# Reshaping a nanobody against a poppy SKP1 protein

The target was the SKP1 component POZ domain-containing protein from Papaver atlanticum.

Target sequence: MSAAPAKMITLNSSDEESFVIEESIALQSKTLEHMITDKEIDENTIIYLTKYIRGNTLAKVIAYLNKHGEAEIGNEDKKIWGAQFMKFDVRTNTKLLFDMSMAAYFLNIKGLMDLKDKK

Starting nanobody, numbered sequentially along the chain: QVKLQQSGGGLVQPGGSLRLSCAASESNFNIIEQGWYRQAPGNQRELVATIDSSGRINYADSVKGRFTISRDNAKNTVYLQMNNLEPGDTAVYYCNLLIQLTEYFRLRYWGQGTQVTVSS

Predicted starting complex, target first:
Amino acid sequence: MSAAPAKMITLNSSDEESFVIEESIALQSKTLEHMITDKEIDENTIIYLTKYIRGNTLAKVIAYLNKHGEAEIGNEDKKIWGAQFMKFDVRTNTKLLFDMSMAAYFLNIKGLMDLKDKK
Amino acid sequence: QVKLQQSGGGLVQPGGSLRLSCAASESNFNIIEQGWYRQAPGNQRELVATIDSSGRINYADSVKGRFTISRDNAKNTVYLQMNNLEPGDTAVYYCNLLIQLTEYFRLRYWGQGTQVTVSS
């Protein structure tokens, strides 16, 4: 008998792009963890991010979360990947770096906030 | 946790009327908007009617003059009065609740749907 299907979380960016991620991946965000743990949300609930986190930014945040949710990758390898992931040419990606920092702050994603600070 | 309990619906003749209800299980949240959507077989879910916190109402063109959305804030319930029903109104009707959770987050909840069938 198979396990229950993975629970999914639906996020809408501030410009209304829709993203679906596994609940286990969402738990890397303390903000989402609190909503899930306190049973404020379920699979039928859509979470709207009302400010600052546009779809292109949210897509990159989700890419980060997916990479760091992979169980087979060690913590040091995740740090190396994360550091390179956050390395942007200021002249071409300053807006994205700012947007990523805001997203990390509002979603309370410690690993991503730490990478911002170490630049 | 908020749950939406839908009631009403069923089978009705063309020209008939039905009243749908949708009650929220809790009342300790900041409501932004409530509404009704519908989905017929083979189609995308479409907006039917919404009412926001200030009382502003919007209707889909296909139902204007025939459907009326209303709410009873004391009961945390939104209603859809459907008059002069046509076979094209046959669909599963979903109620919908949008709340402000925090300054930065809104949550949208859906009911499980109720069937409305308009058939001779």

All structures and effects on binding below came from computational prediction, and none was measured.

## 1. F105H and L107Y

In the binder's CDR3, F105 rested against target T31, M35, L49 and L107, while binder L107 touched target I41, T45 and I47. What F105H with L107Y did, basically, was reduce predicted binding sharply. The mutant could not be placed reliably. Both mutations brought polar groups to largely hydrophobic surfaces, so either could have been responsible.

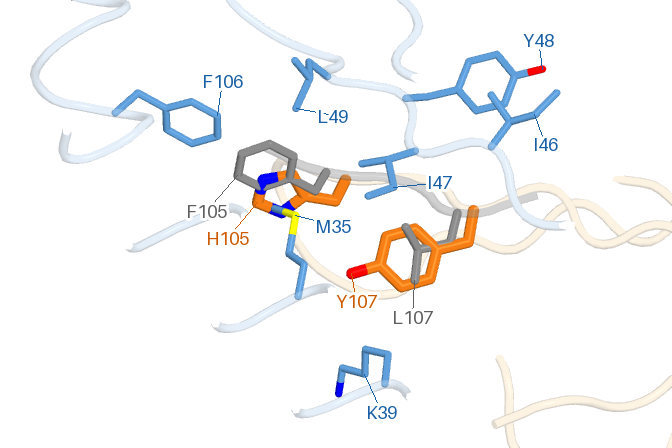
F105H and L107Y near target M35, I47 and L49, with old side chains gray, new ones orange and target residues blue. The close-ups each come from a single predicted structure, whose polar contacts are dashed; only those that persist from model to model count as bonds in the text.

## 2. R106K and L107V

Binder R106 formed a backbone-to-backbone hydrogen bond with target strand residue Y48 and touched T50; binder L107 lay on target I41, T45 and I47. The predicted binding call for R106K with L107V was a large loss. No dependable pose emerged. Lysine kept the charge and valine stayed hydrophobic, but their shorter reach may have mattered.

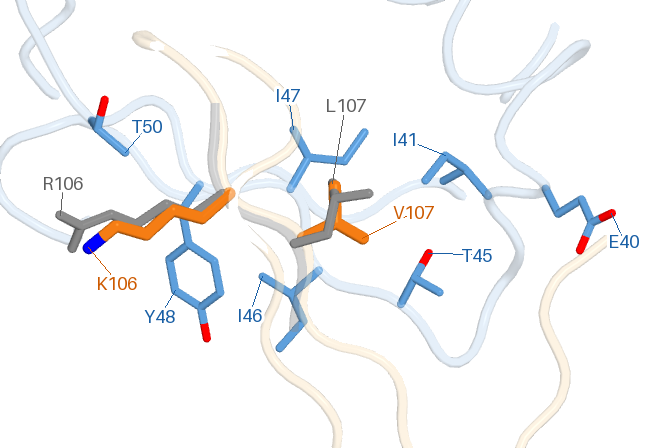
R106K and L107V near target I41, T45, I47, Y48 and T50.

## 3. F105Y and Y109D

Binder F105 contacted the hydrophobic patch around target M35, and binder Y109 touched target T45 and hydrogen-bonded to the E40 backbone. After F105Y and Y109D, the binder showed a large loss in predicted affinity relative to the incumbent, the best design so far. Its placement was uncertain. A buried hydroxyl at 105 or an acid near target E40 could each have been costly.

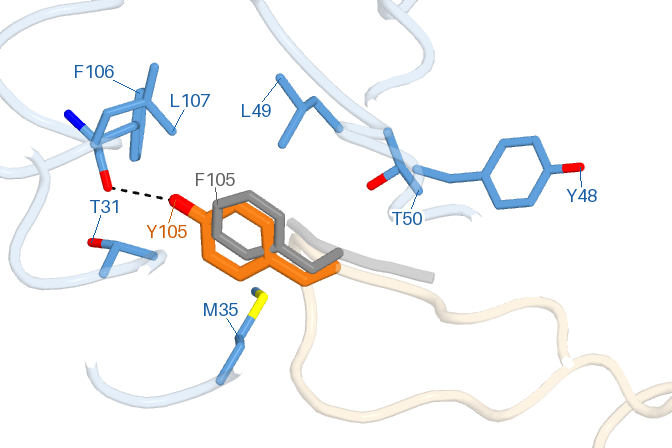
F105Y near target T31, M35, L49 and L107.

## 4. R106W

Binder R106 ran alongside target Y48 and T50. With R106W alone, the binder was predicted to hold the target far less firmly. The modelling found no trustworthy arrangement. A bulky, rigid indole perhaps fitted poorly where a flexible polar chain had lain.

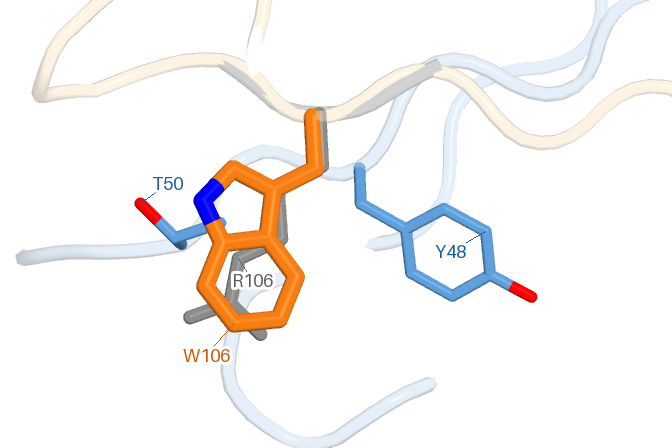
R106W beside target Y48 and T50.

## 5. L107I

Binder L107 nestled against target I41, T45 and I47. The binder with L107I was a far weaker predicted hit than the incumbent. There was no reliable complex to inspect. Isoleucine matches leucine in size but branches nearer the backbone, which suggested that shape mattered here as well as hydrophobicity.

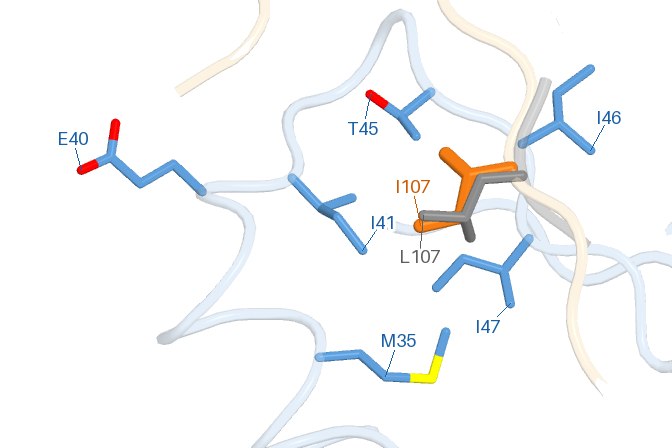
L107I near target I41, T45 and I47.

## 6. F105S and R106Y

Binder F105 covered target M35 and L49, and binder R106 paired with target Y48. What F105S with R106Y did, basically, was cut predicted binding severely. The pose was again unresolved. Serine gave up hydrophobic surface and tyrosine put another ring at 106, both plausible penalties.

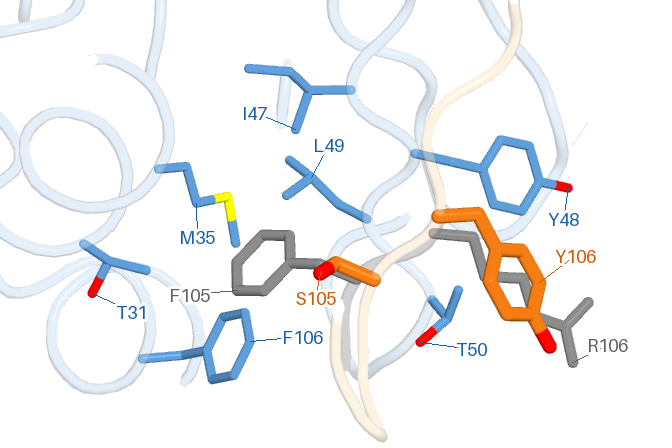
F105S and R106Y near target M35, Y48, L49 and T50.

## 7. R106Q and R108E

Binder R106 paired with the backbone of target Y48. Binder R108 paired with that of target I46, and also touched and hydrogen-bonded to Y48. The predicted binding call for R106Q with R108E was a gain, and this mutant became the incumbent.

Both new residues kept the old contacts, and Q106 also leaned on target Y48. Binder L107 traded target T45 for K39, while binder Q1 lost target K39 and Y109 lost its bond to target E40. Removing neighbouring positive charges may have helped, but the contacts did not clearly explain the gain, and neither mutation was tested alone.

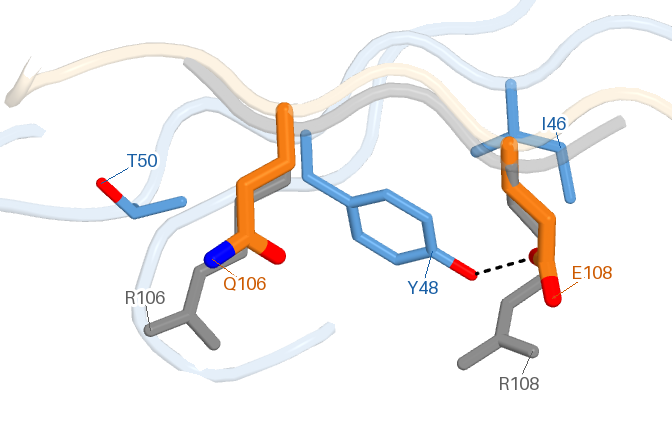
R106Q and R108E beside target I46, Y48 and T50.

## 8. F105I

Binder F105 reached target T31, M35, L49 and L107. After F105I, the binder showed a gain in predicted affinity over the incumbent and replaced it.

I105 touched only target M35. Binder K3 gained a salt bridge to target D42, Q1 regained target K39, and binder L107 shifted from target K39 back to T45; binder E103 lost a hydrogen bond to target T50. Isoleucine favors extended backbones, so it may have steadied the strand pairing while remaining hydrophobic.

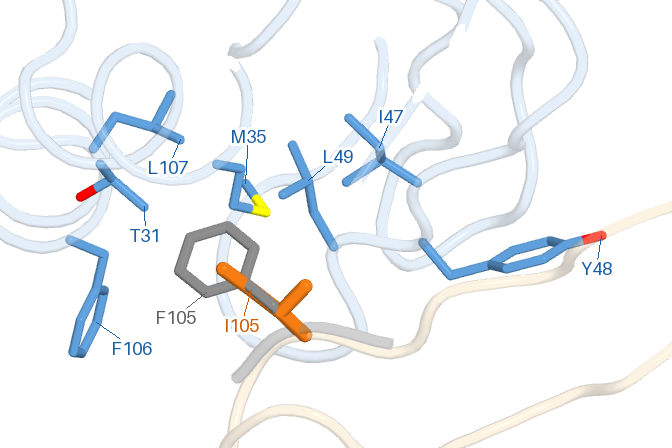
F105I near target T31, M35, L49 and L107.

## 9. Q100R and Y104F

In CDR3, Q100 had no lasting target contact. Binder Y104 hydrogen-bonded through its backbone to target T50 and lay against K51, Y52 and F106. With Q100R and Y104F, the binder was predicted to hold the target about as firmly, and the incumbent stayed.

R100 remained unengaged, F104 kept the tyrosine's contacts, and binder E103 recovered its bond to target T50. The tyrosine hydroxyl appeared dispensable.

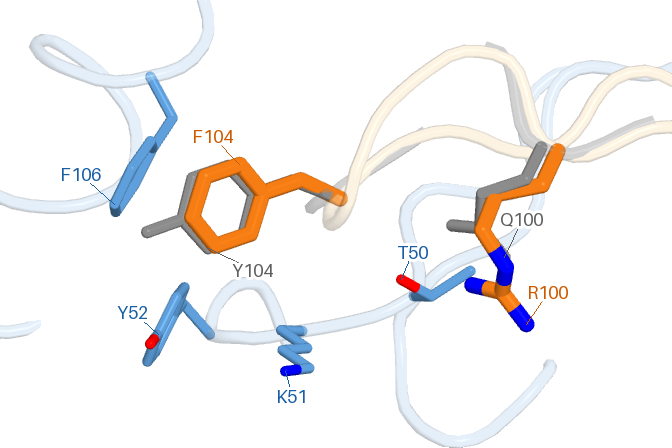
Q100R and Y104F, with target T50, K51, Y52 and F106.

## 10. Y104L and L107T

The ring of binder Y104 met target K51, Y52 and F106, and binder L107 met target I41, T45 and I47. The binder with Y104L and L107T was a much weaker predicted hit than the incumbent. It had no credible pose. Losing the ring may have hurt, as may threonine, which is polar and branches like the isoleucine tried at 107.

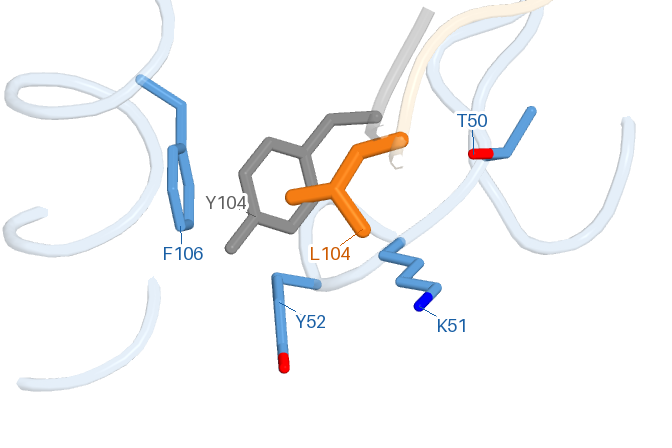
Y104L, laid onto the earlier design's pose, near target T50, K51, Y52 and F106.

## 11. S54G and Y104F

S54, in CDR2, made no persistent target contact, whereas binder Y104 engaged target T50, K51, Y52 and F106. What S54G with Y104F did, basically, was leave predicted binding about as it was, so neither was kept.

G54 stayed off the interface. F104 retained its contacts except target Y52, and the binder K3 salt bridge to target D42 disappeared. Those interactions were probably minor.

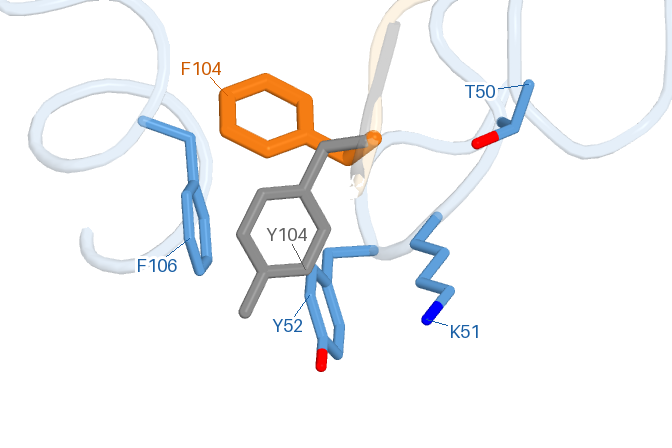
Y104F near target T50, K51, Y52 and F106.

## 12. L98S and E108I

Binder L98 and E108, both in CDR3, pressed against target Y48, and E108 also hydrogen-bonded to it and to the I46 backbone. The predicted binding call for L98S with E108I was a heavy loss.

S98 no longer engaged the target. I108 kept the backbone bond and leaned on target I46, but left Y48. Uncovering Y48 at both positions was the likely cost, which the return of the binder E103 bond to target T50 did not offset.

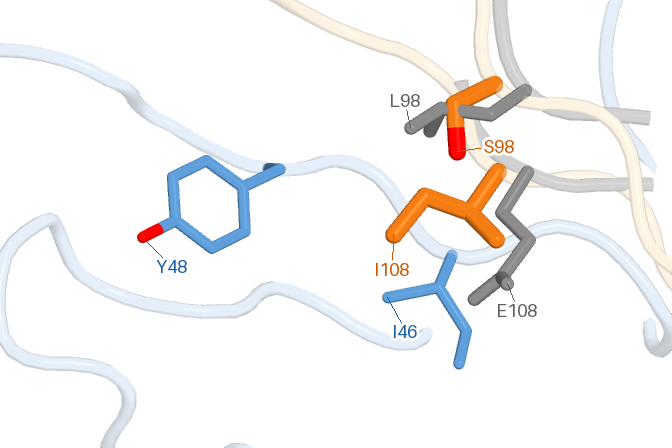
L98S and E108I near target I46 and Y48.

## 13. L107Y and Y109L

In the incumbent, binder L107 touched target I41, T45 and I47, and binder Y109 touched target T45 and bonded to the E40 backbone. After L107Y and Y109L, the binder showed a steep loss in predicted affinity.

Y107 kept leucine's partners, added target M35 and E40, and hydrogen-bonded to E40, but L109 only grazed E40. Binder K3 moved from target D42 to K39 and E40, and binder I105 reached target L49. The added contacts did not explain the result; crowding at 107 or the lost ring at 109 might have.

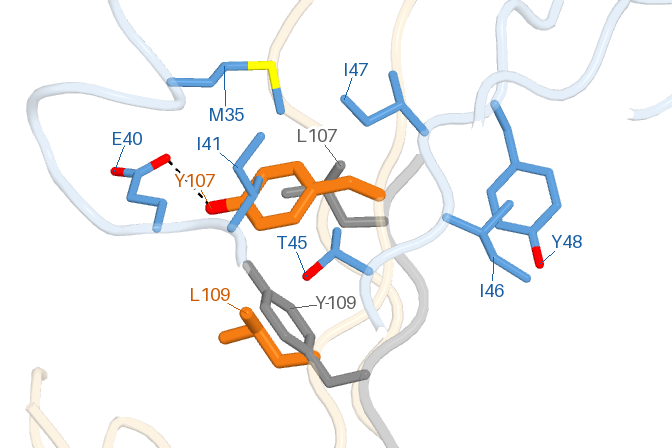
L107Y and Y109L near target M35, E40, I41, T45 and I47.

## 14. L101A and Y104W

In CDR3, L101 rested on target M35, and Y104 on target K51, Y52 and F106. With L101A and Y104W, the binder was predicted to hold the target more firmly, and it became the incumbent.

A101 merely brushed target M35 and K39. W104 kept the backbone bonds to target T50 and the old ring contacts, and extended to target L49, I53 and L107. Binder E103 gained contact with target K51 and a hydrogen bond to Y52. Binder Q1, K3 and L107 lost target K39, D42 and T45 respectively, and binder E26 approached the like-charged target E40. The indole probably filled the hydrophobic site better, although its effect was not separated from L101A.

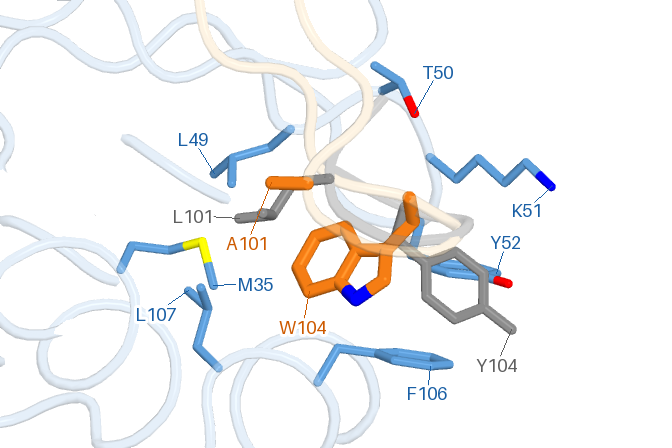
L101A and Y104W near target M35, L49, Y52, F106 and L107.

## 15. W104L and Y109K

Binder W104 spanned target L49, K51, Y52, I53, F106 and L107; binder Y109 touched target T45 and now bonded to the K39 backbone. The binder with W104L and Y109K was a far weaker predicted hit than the incumbent.

L104 kept the backbone bonds but lost target L49, I53 and L107, and binder E103 lost its packing with target K51 and bond to Y52. K109 hydrogen-bonded to target T45 and the E40 backbone, and binder W110 paired with the target N44 backbone. These bonds apparently could not replace the lost aromatic surface, though either mutation could have contributed.

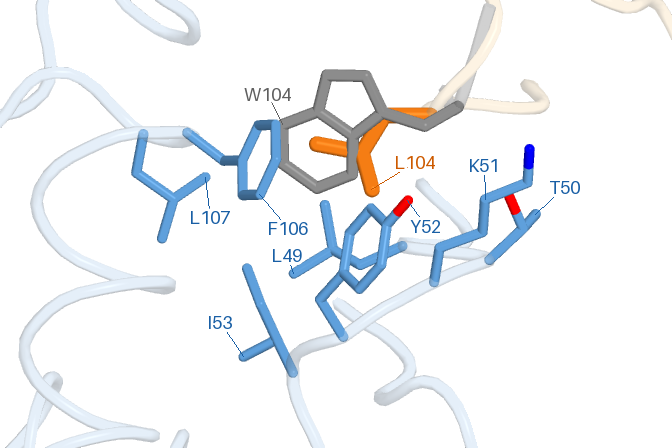
W104L near target L49, Y52, I53, F106 and L107.

## 16. E26K

E26, in the binder's CDR1, sat near the similarly negative target E40. What E26K did, basically, was leave predicted binding roughly unchanged, and the incumbent stayed.

K26 touched target E40 and formed a salt bridge with it, while binder W110 lost contact with target N44. Exposed charges are screened by water, which may explain why the new pairing brought no clear benefit.

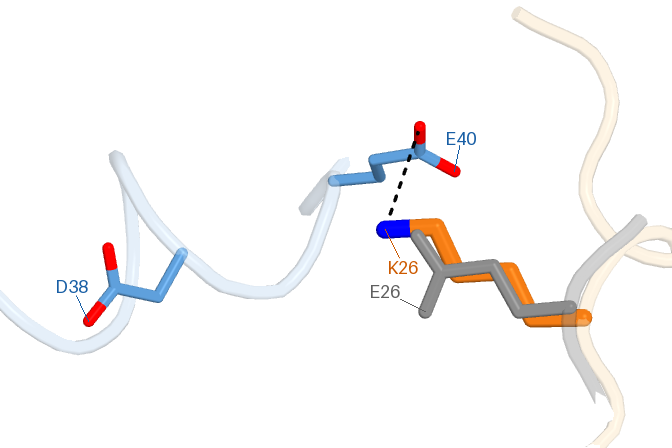
E26K near target D38 and E40.

## What the predictions favored

The best design overall was mutant 14, carrying L101A, Y104W, F105I, R106Q and R108E. Its interface was modelled with confidence, and its predicted binding was far better than the starting nanobody's.

Final sequence: QVKLQQSGGGLVQPGGSLRLSCAASESNFNIIEQGWYRQAPGNQRELVATIDSSGRINYADSVKGRFTISRDNAKNTVYLQMNNLEPGDTAVYYCNLLIQATEWIQLEYWGQGTQVTVSS

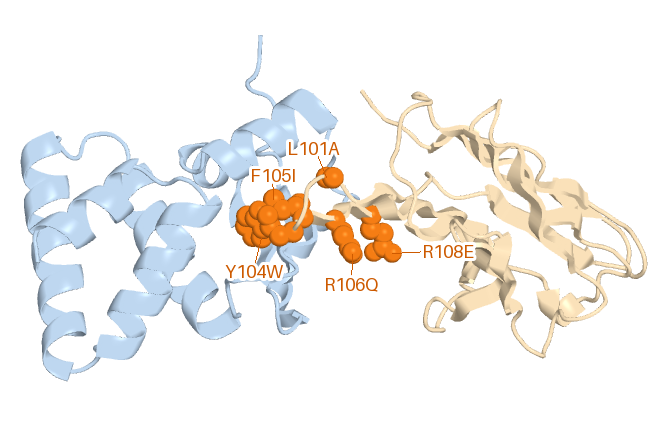
The final complex, with the target pale blue, the binder pale orange and side chains that differ from the start as orange spheres.

The predictions favored a CDR3 lying along the target's strand, with binder 104, 106 and 108 pairing through their backbones with target T50, Y48 and I46. They favored an aromatic at binder 104, with tryptophan in the best design, a compact hydrophobe such as isoleucine at 105, and leucine at 107. Around target Y48, they favored binder L98 with the flexible, polar Q106 and E108. Binder E103 supplied a salt bridge to target K51, and binder Y109 covered target T45.

The clearest things to avoid were tryptophan at binder 106 and isoleucine at 107, each predicted to be very damaging alone. Leucine at 104, polar residues at 105, other replacements of 107 or 109, and uncovering target Y48 also fared badly, though only in paired mutations. Changes at binder 26, 54 and 100 offered no evident predicted gain.